# Design review: a minibinder for a Cellulosilyticum phosphohydrolase

The starting design was an 83-residue helical minibinder set against a metal dependent phosphohydrolase from Cellulosilyticum, whose sequence here may cover only one domain.

Target: MNTNMPSLLNNQFAYYDVIESIVTALDAKDTYTANHSRRVGGMADLLCDYLGEKDSVKATVHIASHIHDIGKIGIPDHILNKPGKLTEEEWECMKRHTSIGANILKKSEALKSLSDVVLYHHERWDGKGYYGLEKENIPLEARIIAVCDSIDAMTSKRAYRETLSIEYCKNEIQSNIGRMYDPRVASVAVKHFEHLLSLKVVS

Starting design: MDPELLRLLRAGREGDEEAFRRLGRLRLDDDFEEQVQILGVIAAFLKRRAAESSDPEEKERLERALLANGEKLISLFRKEFLQ

Modelled complex:
């Protein structure tokens, strides 16, 4: 017997609202990460436009970016919200948010196609990321989100430091082209760097 | 699923305020799917009302309620996935 979820939860947008609500609450646990996923989503939408990506890629990036950190739900609060540096053991725990998130999405027919994007959003172009995927083996959408996630992290105020300068952040992305970041994606992001940040200034 | 619960879920999705209040008062059982649907409808309702409000105090109150509802969803998902 095929047990279908009720129509409310089989609708991609209805289940998305539940997951997005969780991510919003997780982001809000620390004032410095509040709205992180929303900012990444807006930045990634704009980057997709500059890349000239087709609507299907843009739609996938839009949804995945807003929920990419859902797996933080499985990270203990004392690690998730720790002020300051994580120990090596705490860091290994934090890395699991990618697999926890992917597993949550796999349970939904509507969202399971996004599980690899969420699983691999911390992969590095050079293969030195969490799982060792390199270059085009990393989903394109994950490569786009990775650049935007890094930009948001560097340009956001933190409890332990002030916001890094725009030029410093731009140079960090530039110097890591072909190492951390897909060269095509990151080059376009650098070219339009100030425009990608315009959404944060307005907010 | 209980037909009466389905009726409340549909009404709540359509913005029915009585359905919303009834859903908020239900004693949640152990069925993960039913709990997710109830809390999901509540979240969508609160999000819509907060977006429509022009009163800063009401908007802040609704946004706090939305975050509190999100905390219930976090607890529910942690119980389901950390056991």

All structures and binding outcomes below were predicted by computer, and none was measured.

The binder sat on the target through its third and fourth helices. On helix 4, Leu67, Leu73, Ile74 and Phe77 covered a hydrophobic surface formed by the target's Val18, Ile19, Ile22, Ala25, Leu26, Ala28 and Ile73. Val36, on helix 3, also lay against target Val18. The binder's Lys47, Glu71 and Arg78 formed salt bridges with the target's Glu20, Lys29 and Asp77, respectively. Arg78 also hydrogen-bonded to the backbone of target Ile73 and Ile75, although it lay near the like charge of Lys29.

## 1. Position 41

The first trial put glycine in place of Val41, a binder residue on helix 3 with no stable target contact. Predicted binding was essentially unchanged, and the starting design remained the running best. Glycine made no steady contact either, suggesting that the interface depended little on this side chain.

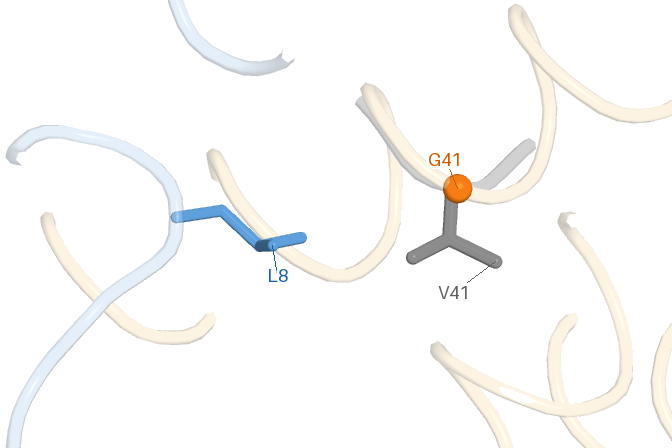
Glycine in place of Val41, shown with target Leu8; in close-ups, the old side chain is gray, the new one orange and target residues blue. Each close-up shows one of several predicted models, with close polar atoms joined by dashes; the discussion ignores those that don't recur across predictions.

## 2. Position 9

Alanine went in place of the binder's Leu9, which lay on helix 1 without a consistent target contact. The design scored level with the running best and was not kept. Ala9 touched target Phe13, binder Arg13 paired with target Asp17, and binder Leu82 met target Gly74. These additions brought no evident benefit.

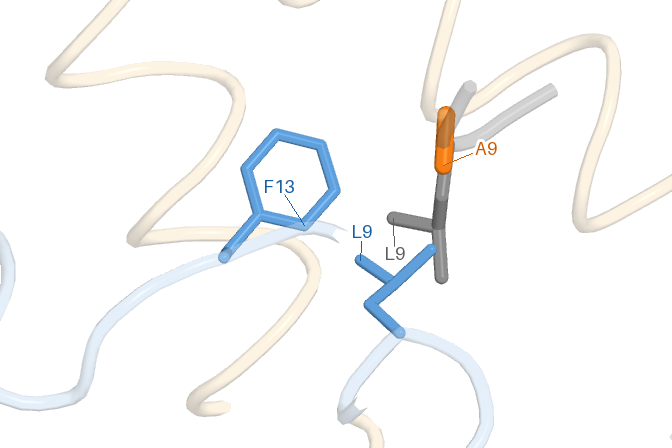
Alanine in place of Leu9, with target Leu9 and Phe13 and the old binder overlaid on the new pose.

## 3. Position 77

This trial placed arginine in place of the binder's Phe77, which had rested on target Val18, Ile19, Ile22 and Ile73. It scored below the running best. Arginine only grazed Ile22 and Ile73, and the salt bridge from binder Glu71 to target Lys29 disappeared, although binder Phe81 reached target Ile73. A flexible, charged side chain was probably a poor substitute for a ring in such nonpolar surroundings.

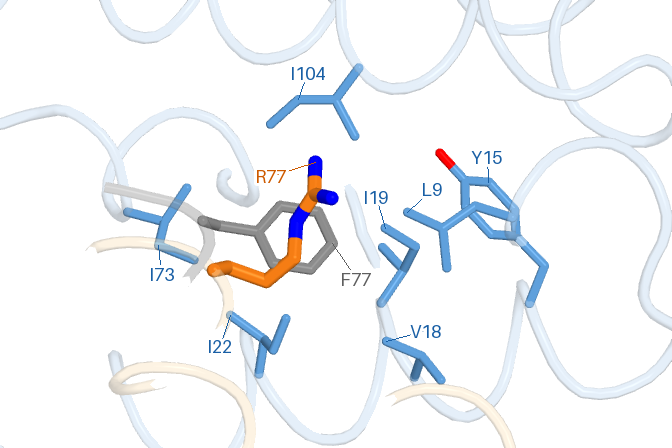
Arginine in place of Phe77, with target residues including Val18, Ile19, Ile22 and Ile73.

## 4. Positions 6 and 42

Two binder mutations came together: glutamate in place of Leu6 on helix 1 and leucine in place of Ile42 on helix 3. Neither original residue had steadily touched the target. Predicted binding was improved, and this became the running best.

Neither new side chain made a steady contact, but the binder's Arg13 and Gln37 now lay against target Phe13. The effect may have been indirect, through how the helices settled, and it could not be assigned to either mutation alone.

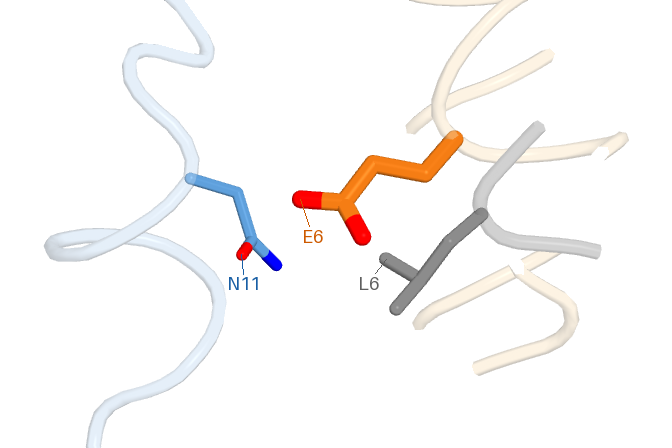
Glutamate in place of Leu6, shown with target Asn11.

## 5. Position 40

Next came histidine in place of the binder's Gly40, a helix 3 residue that had just brushed target Val18. Predicted binding was reduced. Histidine lay against target Ala14, Asp17 and Val18 and hydrogen-bonded to Asp17, but the binder shifted. Its Phe77 gained target Tyr15, while its Arg13 and Gln37 lost target Phe13. Glycine probably allowed a close approach that the bulkier ring prevented.

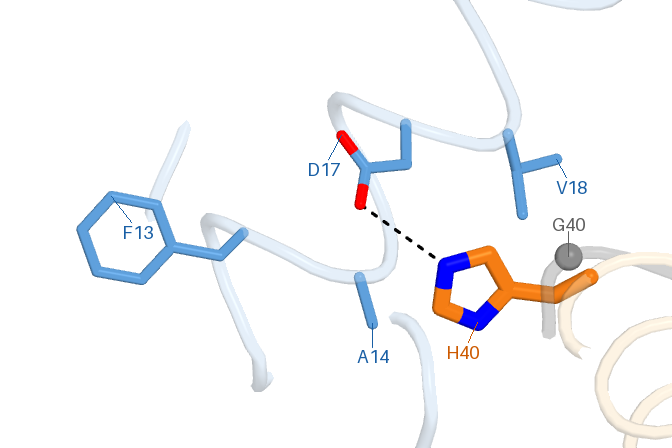
Histidine in place of Gly40, with target Phe13, Ala14, Asp17 and Val18.

## 6. Positions 73 and 81

Helix 4 received valine in place of Leu73 and aspartate in place of Phe81. The leucine had sat on target Val18 and Ile22, and the phenylalanine against target Lys107. The design scored far below the running best, and no reliable bound arrangement was predicted. Shortening a central hydrophobic side chain or adding a charge near the helix end could each have contributed, but the trial did not separate them.

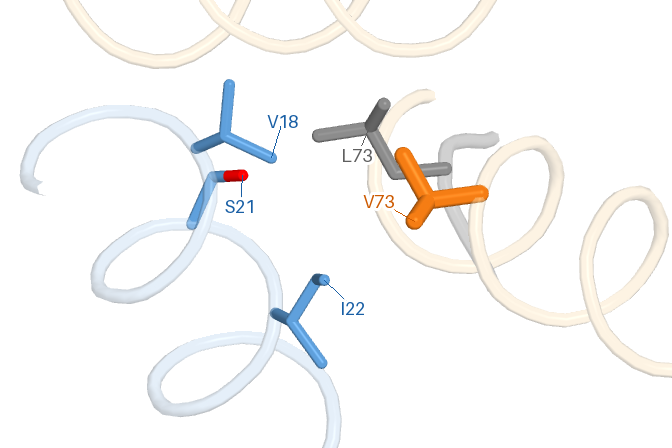
Valine in place of Leu73, with target Val18, Ser21 and Ile22.

## 7. Position 73

The sole mutation was phenylalanine in place of the binder's Leu73, the residue against target Val18 and Ile22. Predicted binding was sharply reduced. The ring reached both of those residues, but binder Val36 lost its contact with Val18. The site appeared to need a particular shape as well as hydrophobicity, and the rigid ring may have crowded its neighbors.

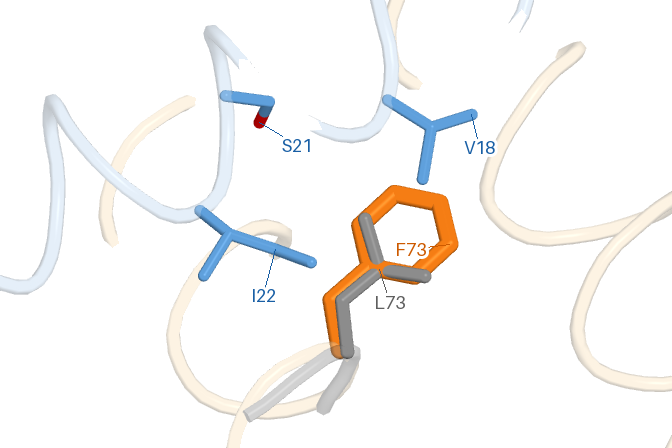
Phenylalanine in place of Leu73, with target Val18, Ser21 and Ile22.

## 8. Positions 37 and 73

This binder combined isoleucine in place of Gln37, which had touched target Phe13, with phenylalanine in place of Leu73, which had touched target Val18 and Ile22. It scored far below the running best, and its placement on the target was uncertain. Phe73 alone had already caused a large drop, so it was the likely cause. Ile37 did not rescue it, and its own effect remained unknown.

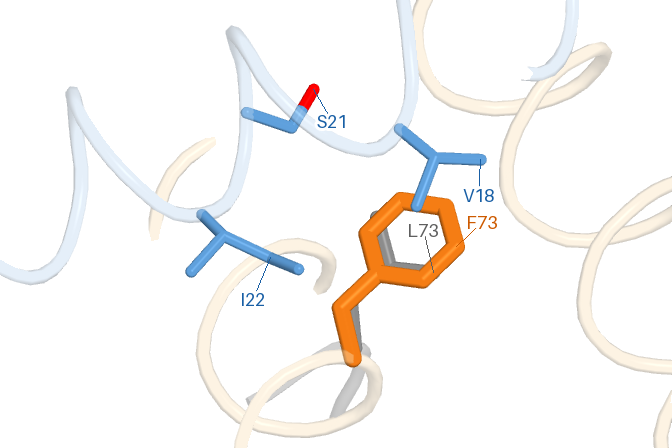
Phenylalanine in place of Leu73 in the double mutant, with target Val18, Ser21 and Ile22.

## 9. Positions 81 and 82

The end of helix 4 took isoleucine in place of Phe81 and methionine in place of Leu82. Phe81 had leaned on target Lys107, while Leu82 had only skimmed target Ile73 and Gly74. Predicted binding was about the same, so the running best stood. Neither new residue held a steady contact, and binder Arg13 lost target Phe13. These contacts therefore seemed dispensable, at least with hydrophobic replacements.

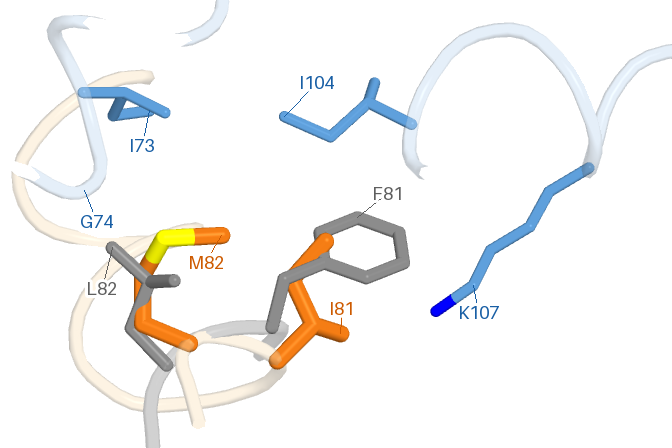
Isoleucine in place of Phe81 and methionine in place of Leu82, with target Ile73, Gly74, Ile104 and Lys107.

## 10. Positions 33 and 67

The binder mutations were aspartate in place of Glu33 and alanine in place of Leu67. Glu33 had hydrogen-bonded to target Ser7 and touched Leu8, and Leu67 had covered target Thr24 and Ala28. The pair scored below the running best.

Neither shorter side chain kept a steady contact. The binder moved, its Arg13 and Gln37 leaving target Phe13 and its Phe81 meeting target Ile104. Lost reach at either position could have explained the decline.

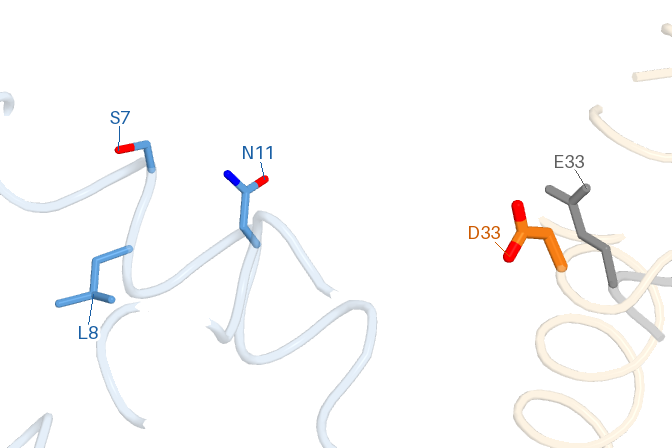
Aspartate in place of Glu33, with target Ser7, Leu8 and Asn11.

## 11. Position 67

Here the binder carried arginine in place of Leu67, its contact with target Thr24 and Ala28. Predicted binding was reduced. Arginine made only glancing contact with target Ala25 and Ala28. Despite its length, it apparently could not cover this small patch as a branched, nonpolar side chain had.

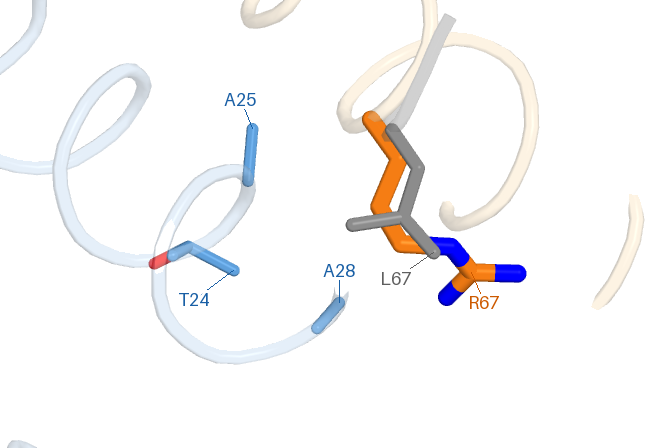
Arginine in place of Leu67, with target Thr24, Ala25 and Ala28.

## 12. Position 67

Alanine in place of the binder's Leu67 was then tried alone, again changing the residue over target Thr24 and Ala28. This design scored below the running best. Alanine had no stable contact and the binder shifted, with Arg13 and Gln37 losing target Phe13 and Phe77 gaining target Ile19.

Ala67 was thus enough to cause a decline without the Asp33 of trial 10. Together with the arginine result, this suggested that leucine's hydrophobic bulk helped seat helix 4.

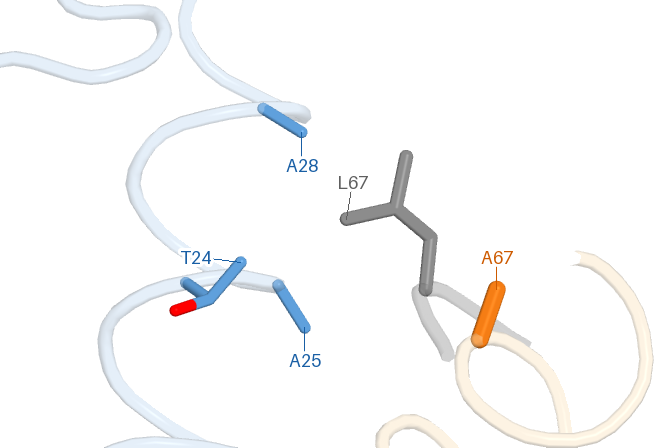
Alanine in place of Leu67, with target Thr24, Ala25 and Ala28.

## 13. Positions 36 and 37

Helix 3 received leucine in place of Val36 and phenylalanine in place of Gln37. The valine had touched target Leu8 and Val18, and the glutamine target Phe13. Predicted binding was reduced.

Leu36 kept only Val18, and Phe37 lay against Leu8 instead of Phe13. On helix 4, Leu67 lost target Thr24, and Phe77 exchanged target Val18 for Ile104. The added bulk may have disturbed the central packing, though neither mutation was tested alone.

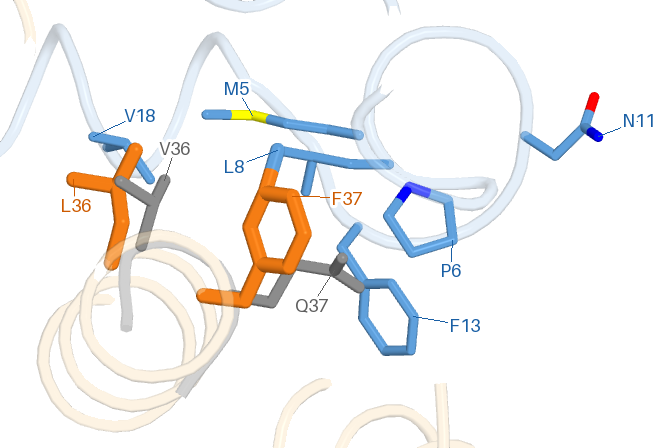
Leucine in place of Val36 and phenylalanine in place of Gln37, with target residues including Leu8, Phe13 and Val18.

## 14. Position 66

This trial put tyrosine in place of the binder's Leu66, a helix 4 residue that had only grazed target Ser21. The design scored above the running best and replaced it. Tyrosine lay against target Ser21 and Thr24, and binder Arg78 gained a hydrogen bond to the backbone of target Ile75, a bond also seen in the starting design. The longer aromatic side chain probably filled space that leucine had left open, with its hydroxyl suiting the partly polar surface.

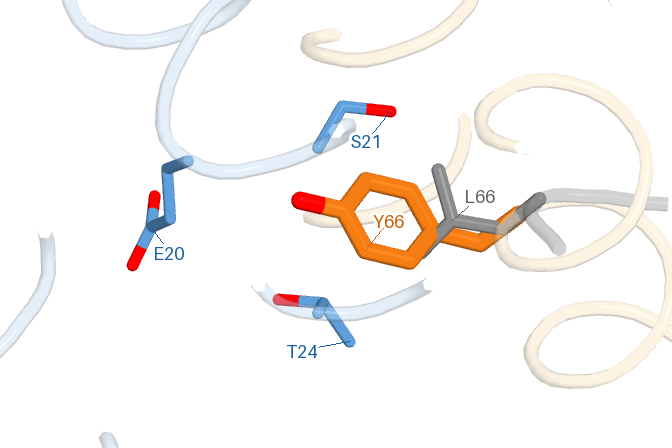
Tyrosine in place of Leu66, with target Glu20, Ser21 and Thr24.

## 15. Position 37

Glutamate went in place of the binder's Gln37, which had rested on target Phe13. Predicted binding was essentially unchanged, and the mutation was not kept. Glu37 touched target Leu8 and hydrogen-bonded to its backbone. Meanwhile, binder Arg78 lost its bond to target Ile75, and binder Phe81 left target Met5. The gains and losses may have roughly cancelled.

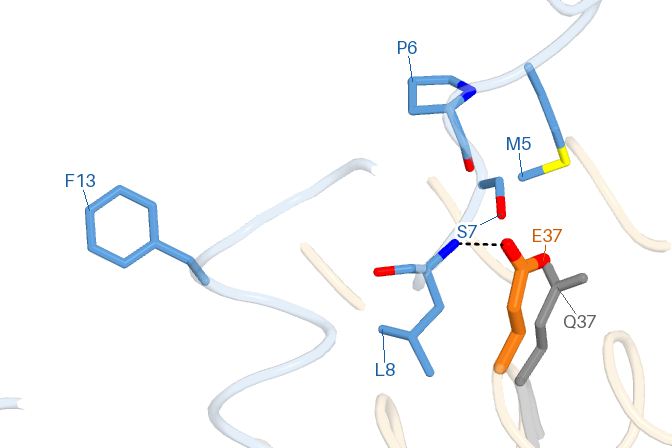
Glutamate in place of Gln37, with target Met5, Pro6, Ser7, Leu8 and Phe13.

## The final design and what the target favors

The best design overall came from trial 14. It carried glutamate in place of Leu6, leucine in place of Ile42 and tyrosine in place of Leu66. It scored above the starting design, and its interface was predicted with confidence.

Final design: MDPELERLLRAGREGDEEAFRRLGRLRLDDDFEEQVQILGVLAAFLKRRAAESSDPEEKERLERAYLANGEKLISLFRKEFLQ

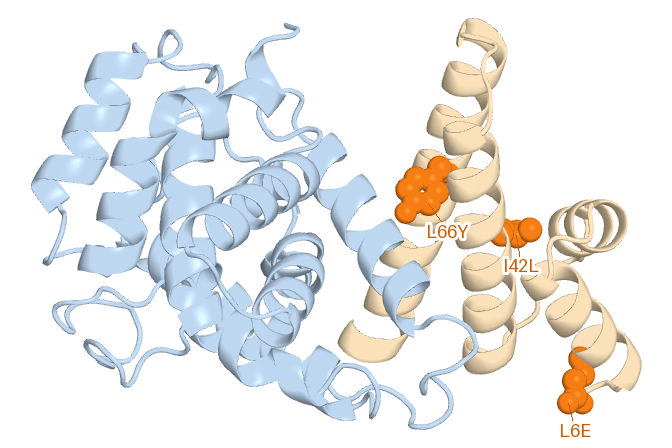
The final complex, with the target pale blue, the binder pale orange and the side chains that differ from the start as orange spheres.

The predictions favored well-fitted hydrophobic side chains along binder helix 4: Leu73 on target Val18 and Ile22, Phe77 on those residues and target Met5 and Ile73, and Leu67 on target Thr24 and Ala28. Beside these, they favored the larger Tyr66 over target Ser21 and Thr24. Binder Ile74, on target Ile22, Ala25 and Leu26, was never varied, nor were the salt-bridging Lys47, Glu71 and Arg78, so their importance was suggested only by their contacts.

On helix 3, the predictions favored leaving Gly40 small and keeping Val36 with glutamine or glutamate at 37. Positions 9, 41, 81 and 82 tolerated some change. The substitutions to avoid, on this computed evidence, were arginine at 67 or 77, alanine at 67, histidine at 40, the bulkier pair at 36 and 37, and especially phenylalanine at 73 or the combination of Val73 and Asp81. Extra contacts alone did not ensure better predicted binding, particularly when they came at the expense of the existing fit.